Engineer: A tyrosine stands on a helix of our target, a GIY-YIG nuclease family protein from a Candidatus Aenigmatarchaeota archaeon.

The target sequence is: MGKGVYALIIKLDKEKTIPVGKLGFITFKPGFYVYAGSAMNSLEKRIQRHFSKTKALHWHIDYFLLHAKPLEARTLEKPKHWECRLARFLEKISDSFIPKFGSSDCKCKSHLFFFQKDPRKSKAFQRKFNNR

The starting minibinder, our first reference, is: QAVESADAAAIRGMREGLRDFAEIIRERARDGSEDAREQVRQLRRDYRMYRRAFLRALRRRARQ

Computed backbone of the complex, before any changes:
């Protein structure tokens, strides 16, 4: 897979207060999270990096993934501006979001969304990604 | 008003968060690879910054 946008599905097993870069300490509920991102060089390399334990910490998501387990990613081969479109879609179907997470470059409220139940079992989520 | 209770919960959360962060540093230090050693150096710098933020919050609460 080359360029596109992705939704990274993440599990947090316990409530945790996590220091997230310049956002400071944030308290995260246990459950599922979905992170909306893009890769303009390689989706596969970007997603693989999220699963790596030994990497430099550059983005908000890097700090969160020190404590939470990435499960899988779903991709769409779309231009970069679809990252915000994906984030807006996820906002509509999620239970809540982490304000200002990963959104310094856009008008979206957040790029990290909380789900009490596994989003992979949501029909709305499935339909977004089932048309490959 | 319940400001003192909310402040106490925030302080406890930050303390637990620092403990979790320190445990990650210890875990990564055991890896021994060059990439892990570089990550540990970054994590230790970050830890010092977060610890200072926690201590400031403690001092602010103590003045109340």
């Amino acid at each position: 897979m080359g360029k596109g946008v992705y939704a990274l599905i993440i599990k947090l097993d316990k409530e945790k207060t996590i220091p997230v870069g310049k956002l400071g300490f944030i308290t995260f509920k246990p459950g599922f999270y979905v992170y909306a991102g893009s890769a303009m060089n390689s989706l596969e390399k970007r997603i693989q990096r999220h699963f790596s334990k030994t990497k430099a910490l550059h983005w908000h998501i890097d700090y969160f993934l020190l404590h939470a387990k990435p499960l899988e990613a779903r991709t769409l081969e779309k231009p970069k501006h679809w990252e915000c479109r994906l984030a807006r879609f996820l906002e509509k179907i999620s239970d809540s979001f982490i304000p200002k997470f990963g959104s310094s470059d856009c008008k979206c409220k957040s790029h990290l969304f909380f789900f009490q139940k596994d989003p992979r079992k949501s029909k709305a989520f499935q339909r977004k990604f089932n048309n490959r | 008003q319940a400001v003192e209770s909310a402040d106490a919960a925030a302080i406890r959360g930050m303390r637990e968060g620092l403990r979790d962060f320190a445990e990650i540093i210890r875990e990564r230090a055991r890896d021994g690879s060059e990439d892990a050693r570089e990550q540990v150096r970054q994590l230790r710098r970050d830890y010092r910054m977060y610890r200072r933020a926690f201590l400031r919050a403690l001092r602010r609460r103590a003045r109340q």

How do they meet?

Analyst: All structures and outcomes here are computed, and none is measured. That tyrosine, Tyr63, meets Asp46 and Tyr50 on the binder's second helix. The binder's first helix lies against target Pro19, Phe25, Leu66 and His67. Each mutant is made from the reference, the best binder so far, and compared with it.

Engineer: What do p.Ile24Thr, p.Arg28Asn and p.Tyr50Gly do together?

Analyst: That mutant is far inferior by the score, with no reliable pose. In the reference, Ile24 rests on target Leu66 and His67, and Arg28 hydrogen-bonds to the target's Lys53 backbone. Tyr50 covers target Pro19, Phe25 and Tyr63 and bonds to the Gly21 backbone. Any of these substitutions could be responsible.

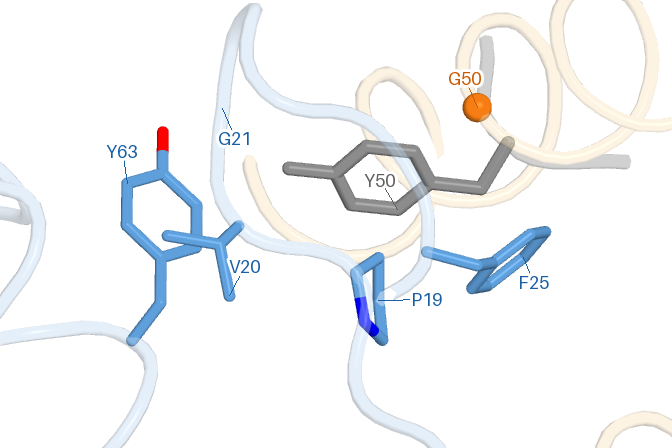
Binder p.Tyr50Gly, old residue gray and new orange, with target Pro19, Phe25 and Tyr63 in blue. These views use one predicted model apiece and draw its polar contacts as dashes; some don't hold up in repeat predictions, and the text doesn't count them.

Engineer: And p.Asp7Ser, in the first helix?

Analyst: The score is about level. Neither side chain touches the target steadily, and the reference stays.

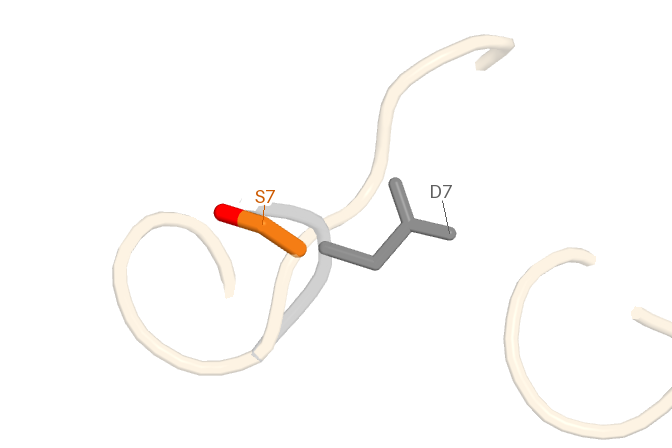
Binder p.Asp7Ser, with no target residue nearby.

Engineer: What about p.Gln1Met, at the amino terminus?

Analyst: Essentially unchanged by the score. This loop position makes no lasting contact either way.

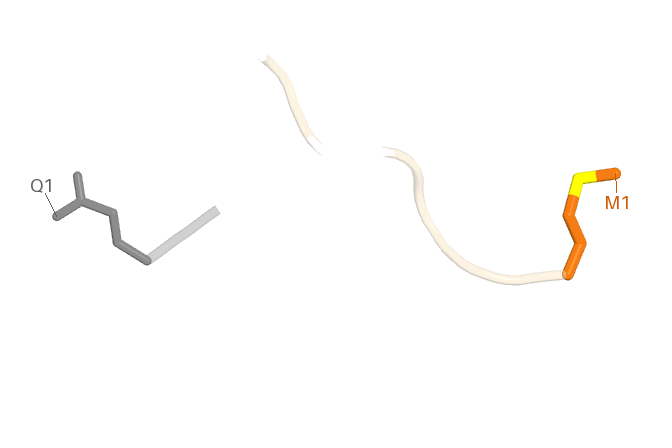
Binder p.Gln1Met, old binder overlaid on the new pose, with no target residue nearby.

Engineer: Suppose the first helix takes p.Met14Gln, p.Phe21Tyr and p.Arg28Glu?

Analyst: Binding is much less likely, by the model. Positions 14 and 21 still touch target Phe25 and Pro19, respectively. Glu28 bonds to target Thr54 instead of Lys53, and Asp46 stops packing against target Tyr63. More polar groups may suit those nonpolar partners poorly, but no substitution is isolated.

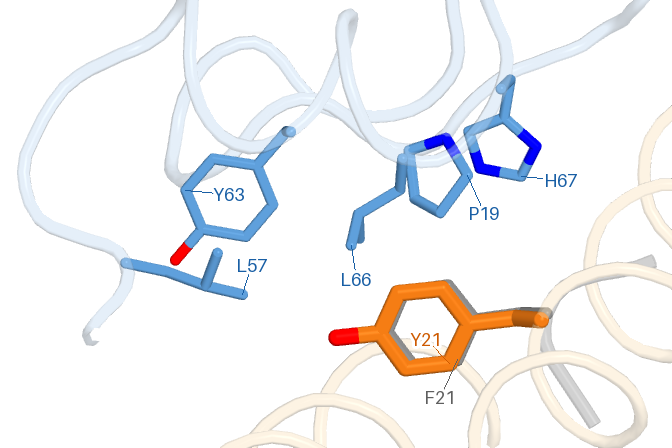
Binder p.Phe21Tyr near target Pro19, Tyr63 and His67.

Engineer: How does p.Gln39Glu fare, in the second helix?

Analyst: It is inferior by the score. Gln39 hydrogen-bonds to the target backbone at Lys53 and Lys55, whereas Glu39 just leans on target Ala56. Binder Gln42 also loses target Leu57, among other shifts. Glutamate lacks the amide's hydrogen-bond donor, which may explain this.

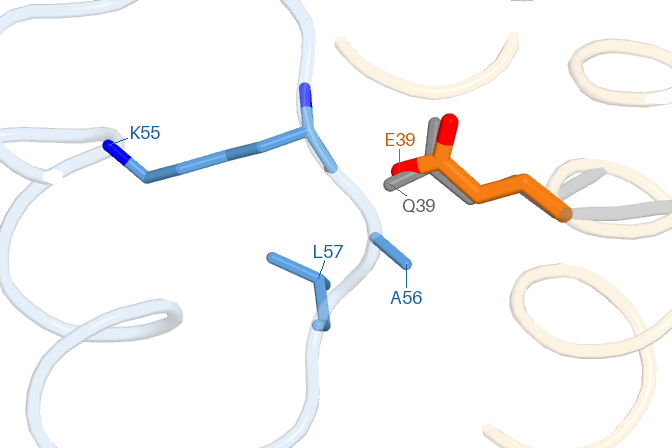
Binder p.Gln39Glu near target Lys55, Ala56 and Leu57, old binder overlaid on the new pose.

Engineer: And p.Gln42Met, p.Asp46Asn and p.Tyr50Trp, along that helix?

Analyst: By the model, this mutant is less likely to bind. Trp50 keeps the tyrosine's contacts. Met42 touches target Leu57 but loses the bond to its backbone, while Asn46 bonds to target Tyr63 without packing against it. A new salt bridge from binder Asp20 to target Lys16 apparently cannot compensate.

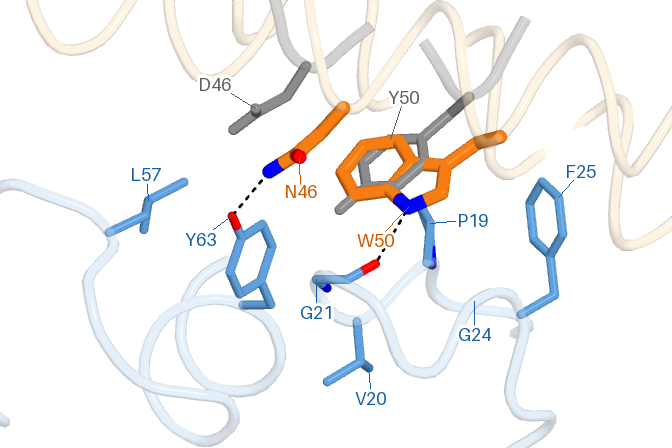
Binder p.Tyr50Trp and p.Asp46Asn near target Pro19, Phe25 and Tyr63.

Engineer: What comes of p.Leu18Val, p.Ala36Pro and p.Tyr50Glu?

Analyst: A far inferior mutant by the score, which cannot be placed with confidence. Plausibly valine reaches target Phe25 less well than Leu18, proline disturbs the second helix, or glutamate brings charge to the largely nonpolar patch beneath Tyr50.

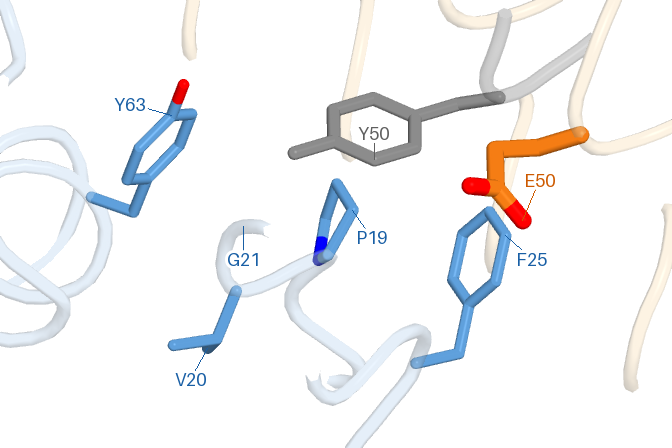
Binder p.Tyr50Glu, overlaid on the earlier pose, near target Pro19, Phe25 and Tyr63.

Engineer: How does p.Gln39Leu fare?

Analyst: It is superior by the score and becomes the reference. Leucine gives up glutamine's backbone hydrogen bonds and nestles against target Thr54 and Leu57. Taken with the glutamate result, this suggests that the target loop accepts a neutral amide but prefers nonpolar packing.

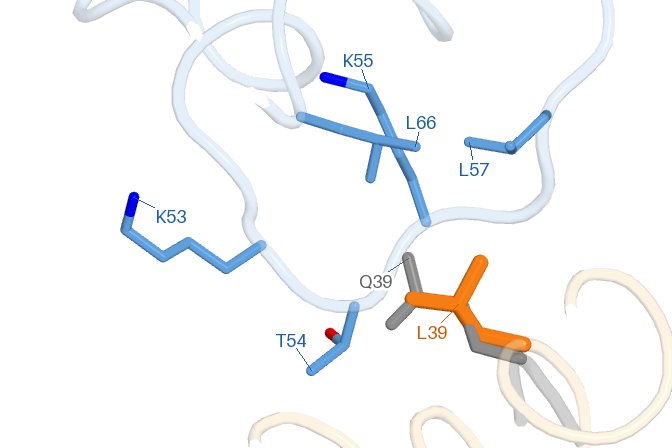
Binder p.Gln39Leu near target Lys53, Thr54 and Leu57.

Engineer: And p.Asp35Trp, one turn earlier?

Analyst: Less likely to bind, by the model. Asp35 only grazes target Thr54, while tryptophan spreads across Thr54, Lys55 and Ala56. Binder Leu39 loses Thr54, so the large ring may displace a more useful contact.

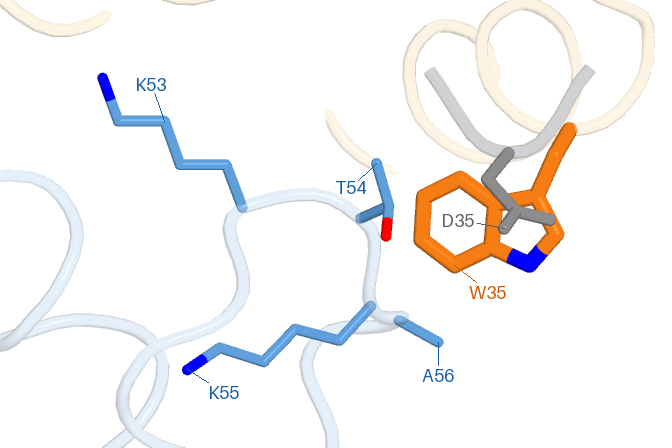
Binder p.Asp35Trp near target Thr54, Lys55 and Ala56.

Engineer: What about p.Gly13Leu, p.Gln42Leu and p.Asp46Glu?

Analyst: By the score, that is far inferior. Leu13 hardly reaches the target. Positions 42 and 46 still touch target Leu57 and Tyr63, respectively, but both hydrogen bonds disappear, and binder Leu39 loses Leu57. Those bonds may help position the second helix.

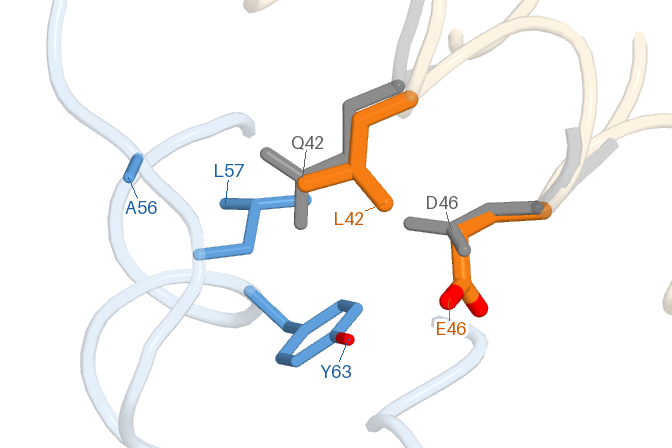
Binder p.Gln42Leu and p.Asp46Glu near target Leu57 and Tyr63.

Engineer: What does p.Gln1Met do on this reference?

Analyst: The score hardly moves. The terminus again has no stable partner on the target.

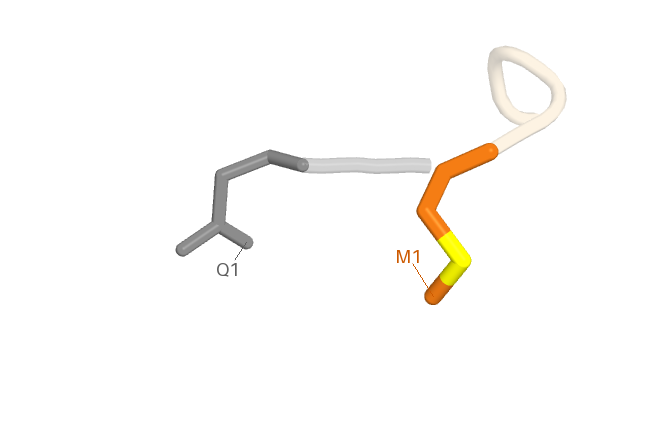
Binder p.Gln1Met, old binder overlaid on the new pose, with no target residue in range.

Engineer: And p.Phe21Asn, p.Asp31Asn and p.Leu43Trp?

Analyst: About as likely to bind, by the model, so the reference stays. Asn21 keeps target Pro19 and adds a hydrogen bond to His67. Position 31 still skims target Thr54, and Trp43 loses leucine's faint contacts. Elsewhere binder Met49 gains target Lys22, while binder Tyr50 loses target Tyr63. Gains and losses may cancel.

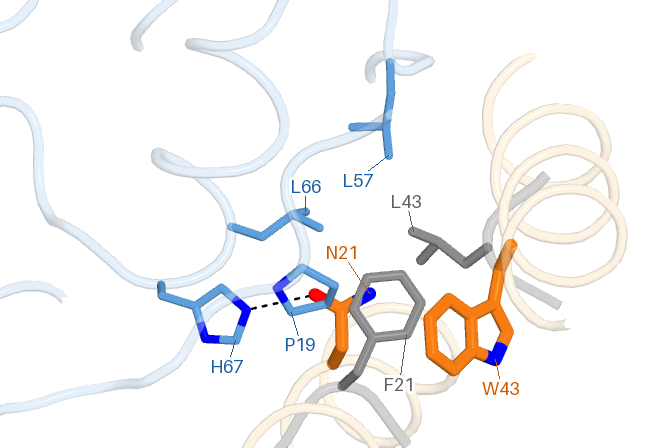
Binder p.Phe21Asn and p.Leu43Trp near target Pro19, Leu57 and His67.

Engineer: Suppose the second helix takes p.Gln42Arg, p.Leu43Lys and p.Tyr50Arg?

Analyst: The model makes binding far less likely and finds no dependable pose. Long, positive side chains replace residues facing target Leu57, Pro19 and Phe25. They probably suit that nonpolar surface and its neighbouring lysines poorly.

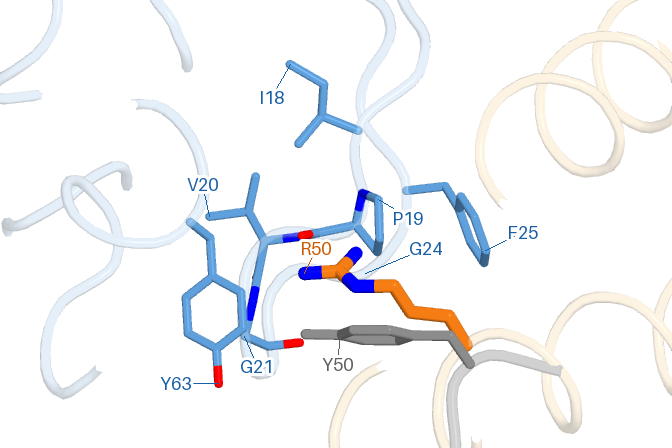
Binder p.Tyr50Arg, overlaid on the earlier pose, near target Pro19, Phe25 and Tyr63.

Engineer: What about p.Ala2Ile, where the first helix begins?

Analyst: It roughly ties by the score and is not kept. Isoleucine reaches target Ile26, where alanine has no steady contact, but this peripheral packing seems to add little.

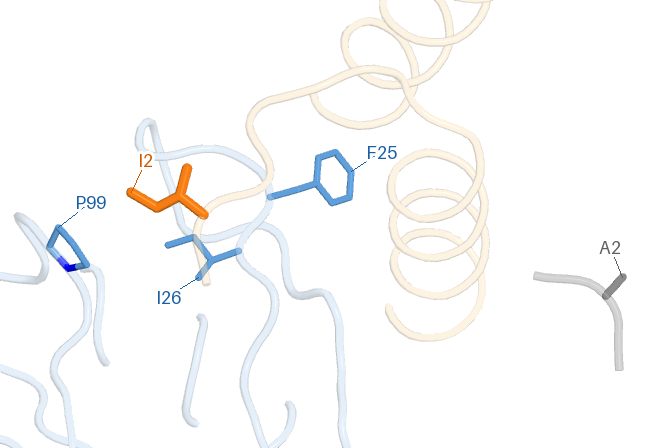
Binder p.Ala2Ile near target Phe25 and Ile26, old binder overlaid on the new pose.

Engineer: And p.Leu18Ala, p.Ile24Tyr and p.Ala36Ser?

Analyst: This mutant is far inferior by the score, and its placement is uncertain. Alanine may leave target Phe25 poorly covered, and tyrosine may crowd target Leu66 and His67. Their effects cannot be separated from the serine's.

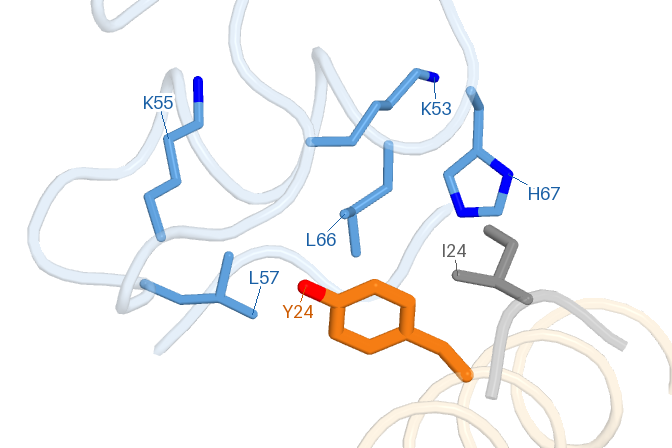
Binder p.Ile24Tyr near target Leu57, Leu66 and His67.

Engineer: How does p.Asp20Ala fare, in the first helix?

Analyst: Binding becomes less likely, by the model. Asp20 only brushes target Lys16 and His67, and alanine only His67, so the contacts explain little. Lost charge attraction to Lys16 is one possibility.

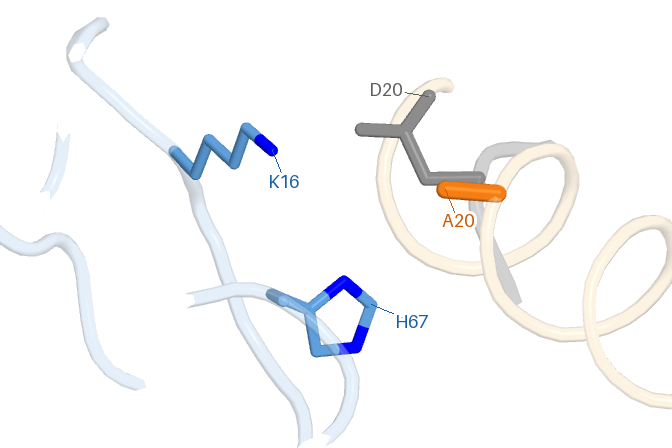
Binder p.Asp20Ala near target Lys16 and His67.

Engineer: What comes of p.Glu4Arg, p.Ile24Val and p.Met49Tyr?

Analyst: This mutant is more likely to bind, by the model, and all three substitutions enter the reference. Position 4 still lacks steady contact. The smaller Val24 keeps target Leu66 but releases His67, and Tyr49 just reaches target Lys22, where methionine has no regular partner. These modest shifts do not reveal which substitution helps.

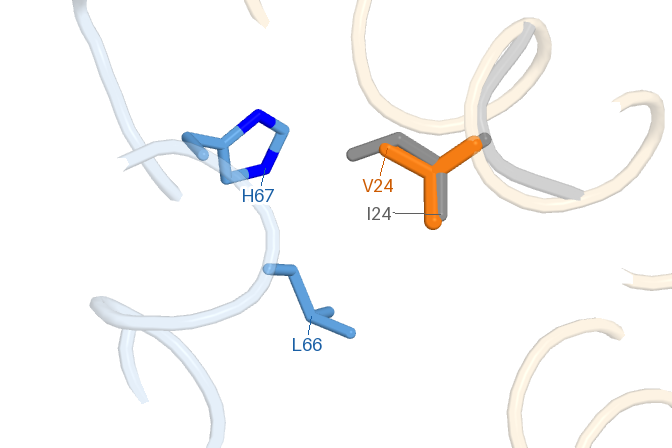
Binder p.Ile24Val near target Leu66 and His67.

Engineer: And p.Gly13Ala, in the first helix?

Analyst: Comparable by the score, so glycine stays. The added methyl turns a glancing touch on target Thr17 into packing, without evident benefit.

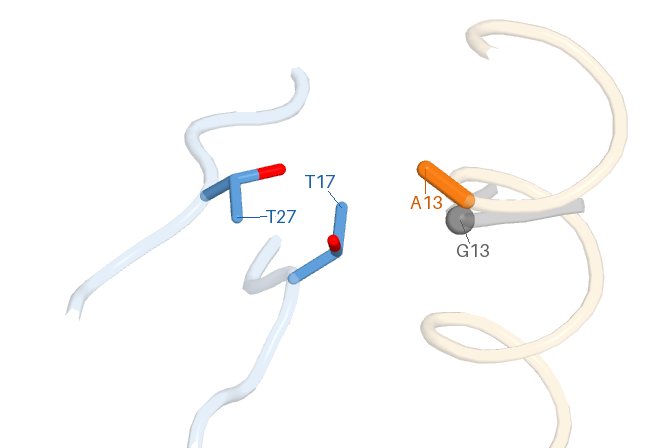
Binder p.Gly13Ala near target Thr17 and Thr27.

Engineer: What about p.Gln1Met, p.Ala2Ile and p.Tyr50Ala?

Analyst: Inferior by the score. Met1 makes a backbone hydrogen bond with target Thr27, and Ile2 meets target Ile26. Ala50 keeps target Pro19 and Phe25 but loses Tyr63 and the Gly21 bond. The first two substitutions are each neutral on earlier references, so the missing tyrosine is the likeliest cause.

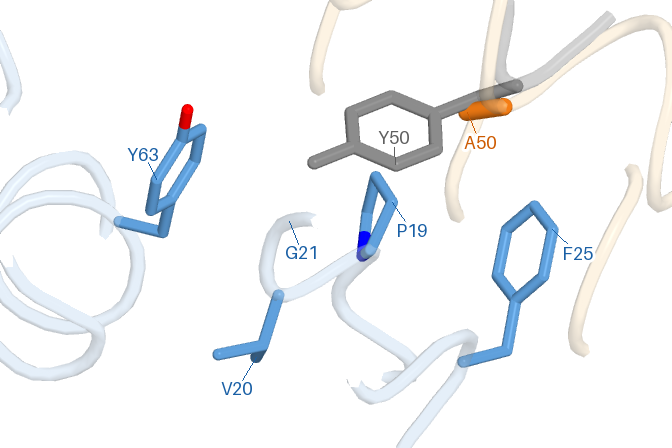
Binder p.Tyr50Ala near target Pro19, Gly21, Phe25 and Tyr63.

Engineer: Which design is best overall?

Analyst: The one carrying p.Gln39Leu with p.Glu4Arg, p.Ile24Val and p.Met49Tyr. It is far superior to the start by the score, and its interface is confidently predicted.

Its sequence is: QAVRSADAAAIRGMREGLRDFAEVIRERARDGSEDARELVRQLRRDYRYYRRAFLRALRRRARQ

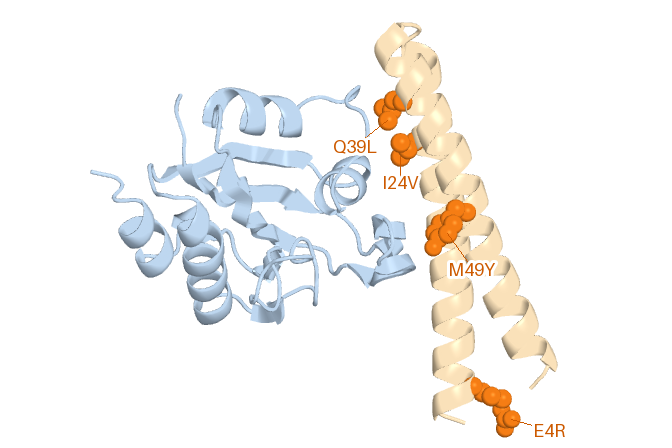
The final complex, target pale blue and binder pale orange, with side chains that differ from the start as orange spheres.

Engineer: What does this target want from a binder?

Analyst: The predictions favor nonpolar cover for target Pro19 and Phe25, supplied by binder Met14, Leu18, Phe21 and Tyr50, although asparagine at 21 is tolerated in one combination. Tyr50 also reaches target Tyr63 and bonds to the Gly21 backbone. Every mutant replacing it is inferior by the score, though none changes it alone.

The clearest single gain is leucine at binder 39, against target Thr54 and Leu57. The predictions also favor a compact, branched nonpolar residue at 24 for target Leu66, and aspartate over alanine at 20. The best design keeps hydrogen bonds from Arg28 and Gln42 to the target backbone at Lys53 and Leu57, and from Asp46 to target Tyr63.

They disfavor glutamate at binder 39, tryptophan at 35, and combinations that shrink Leu18, put charge at 50 or remove the hydrogen bonds at 42 and 46. Extra packing at the edges, from positions 2 or 13, brings no predicted gain.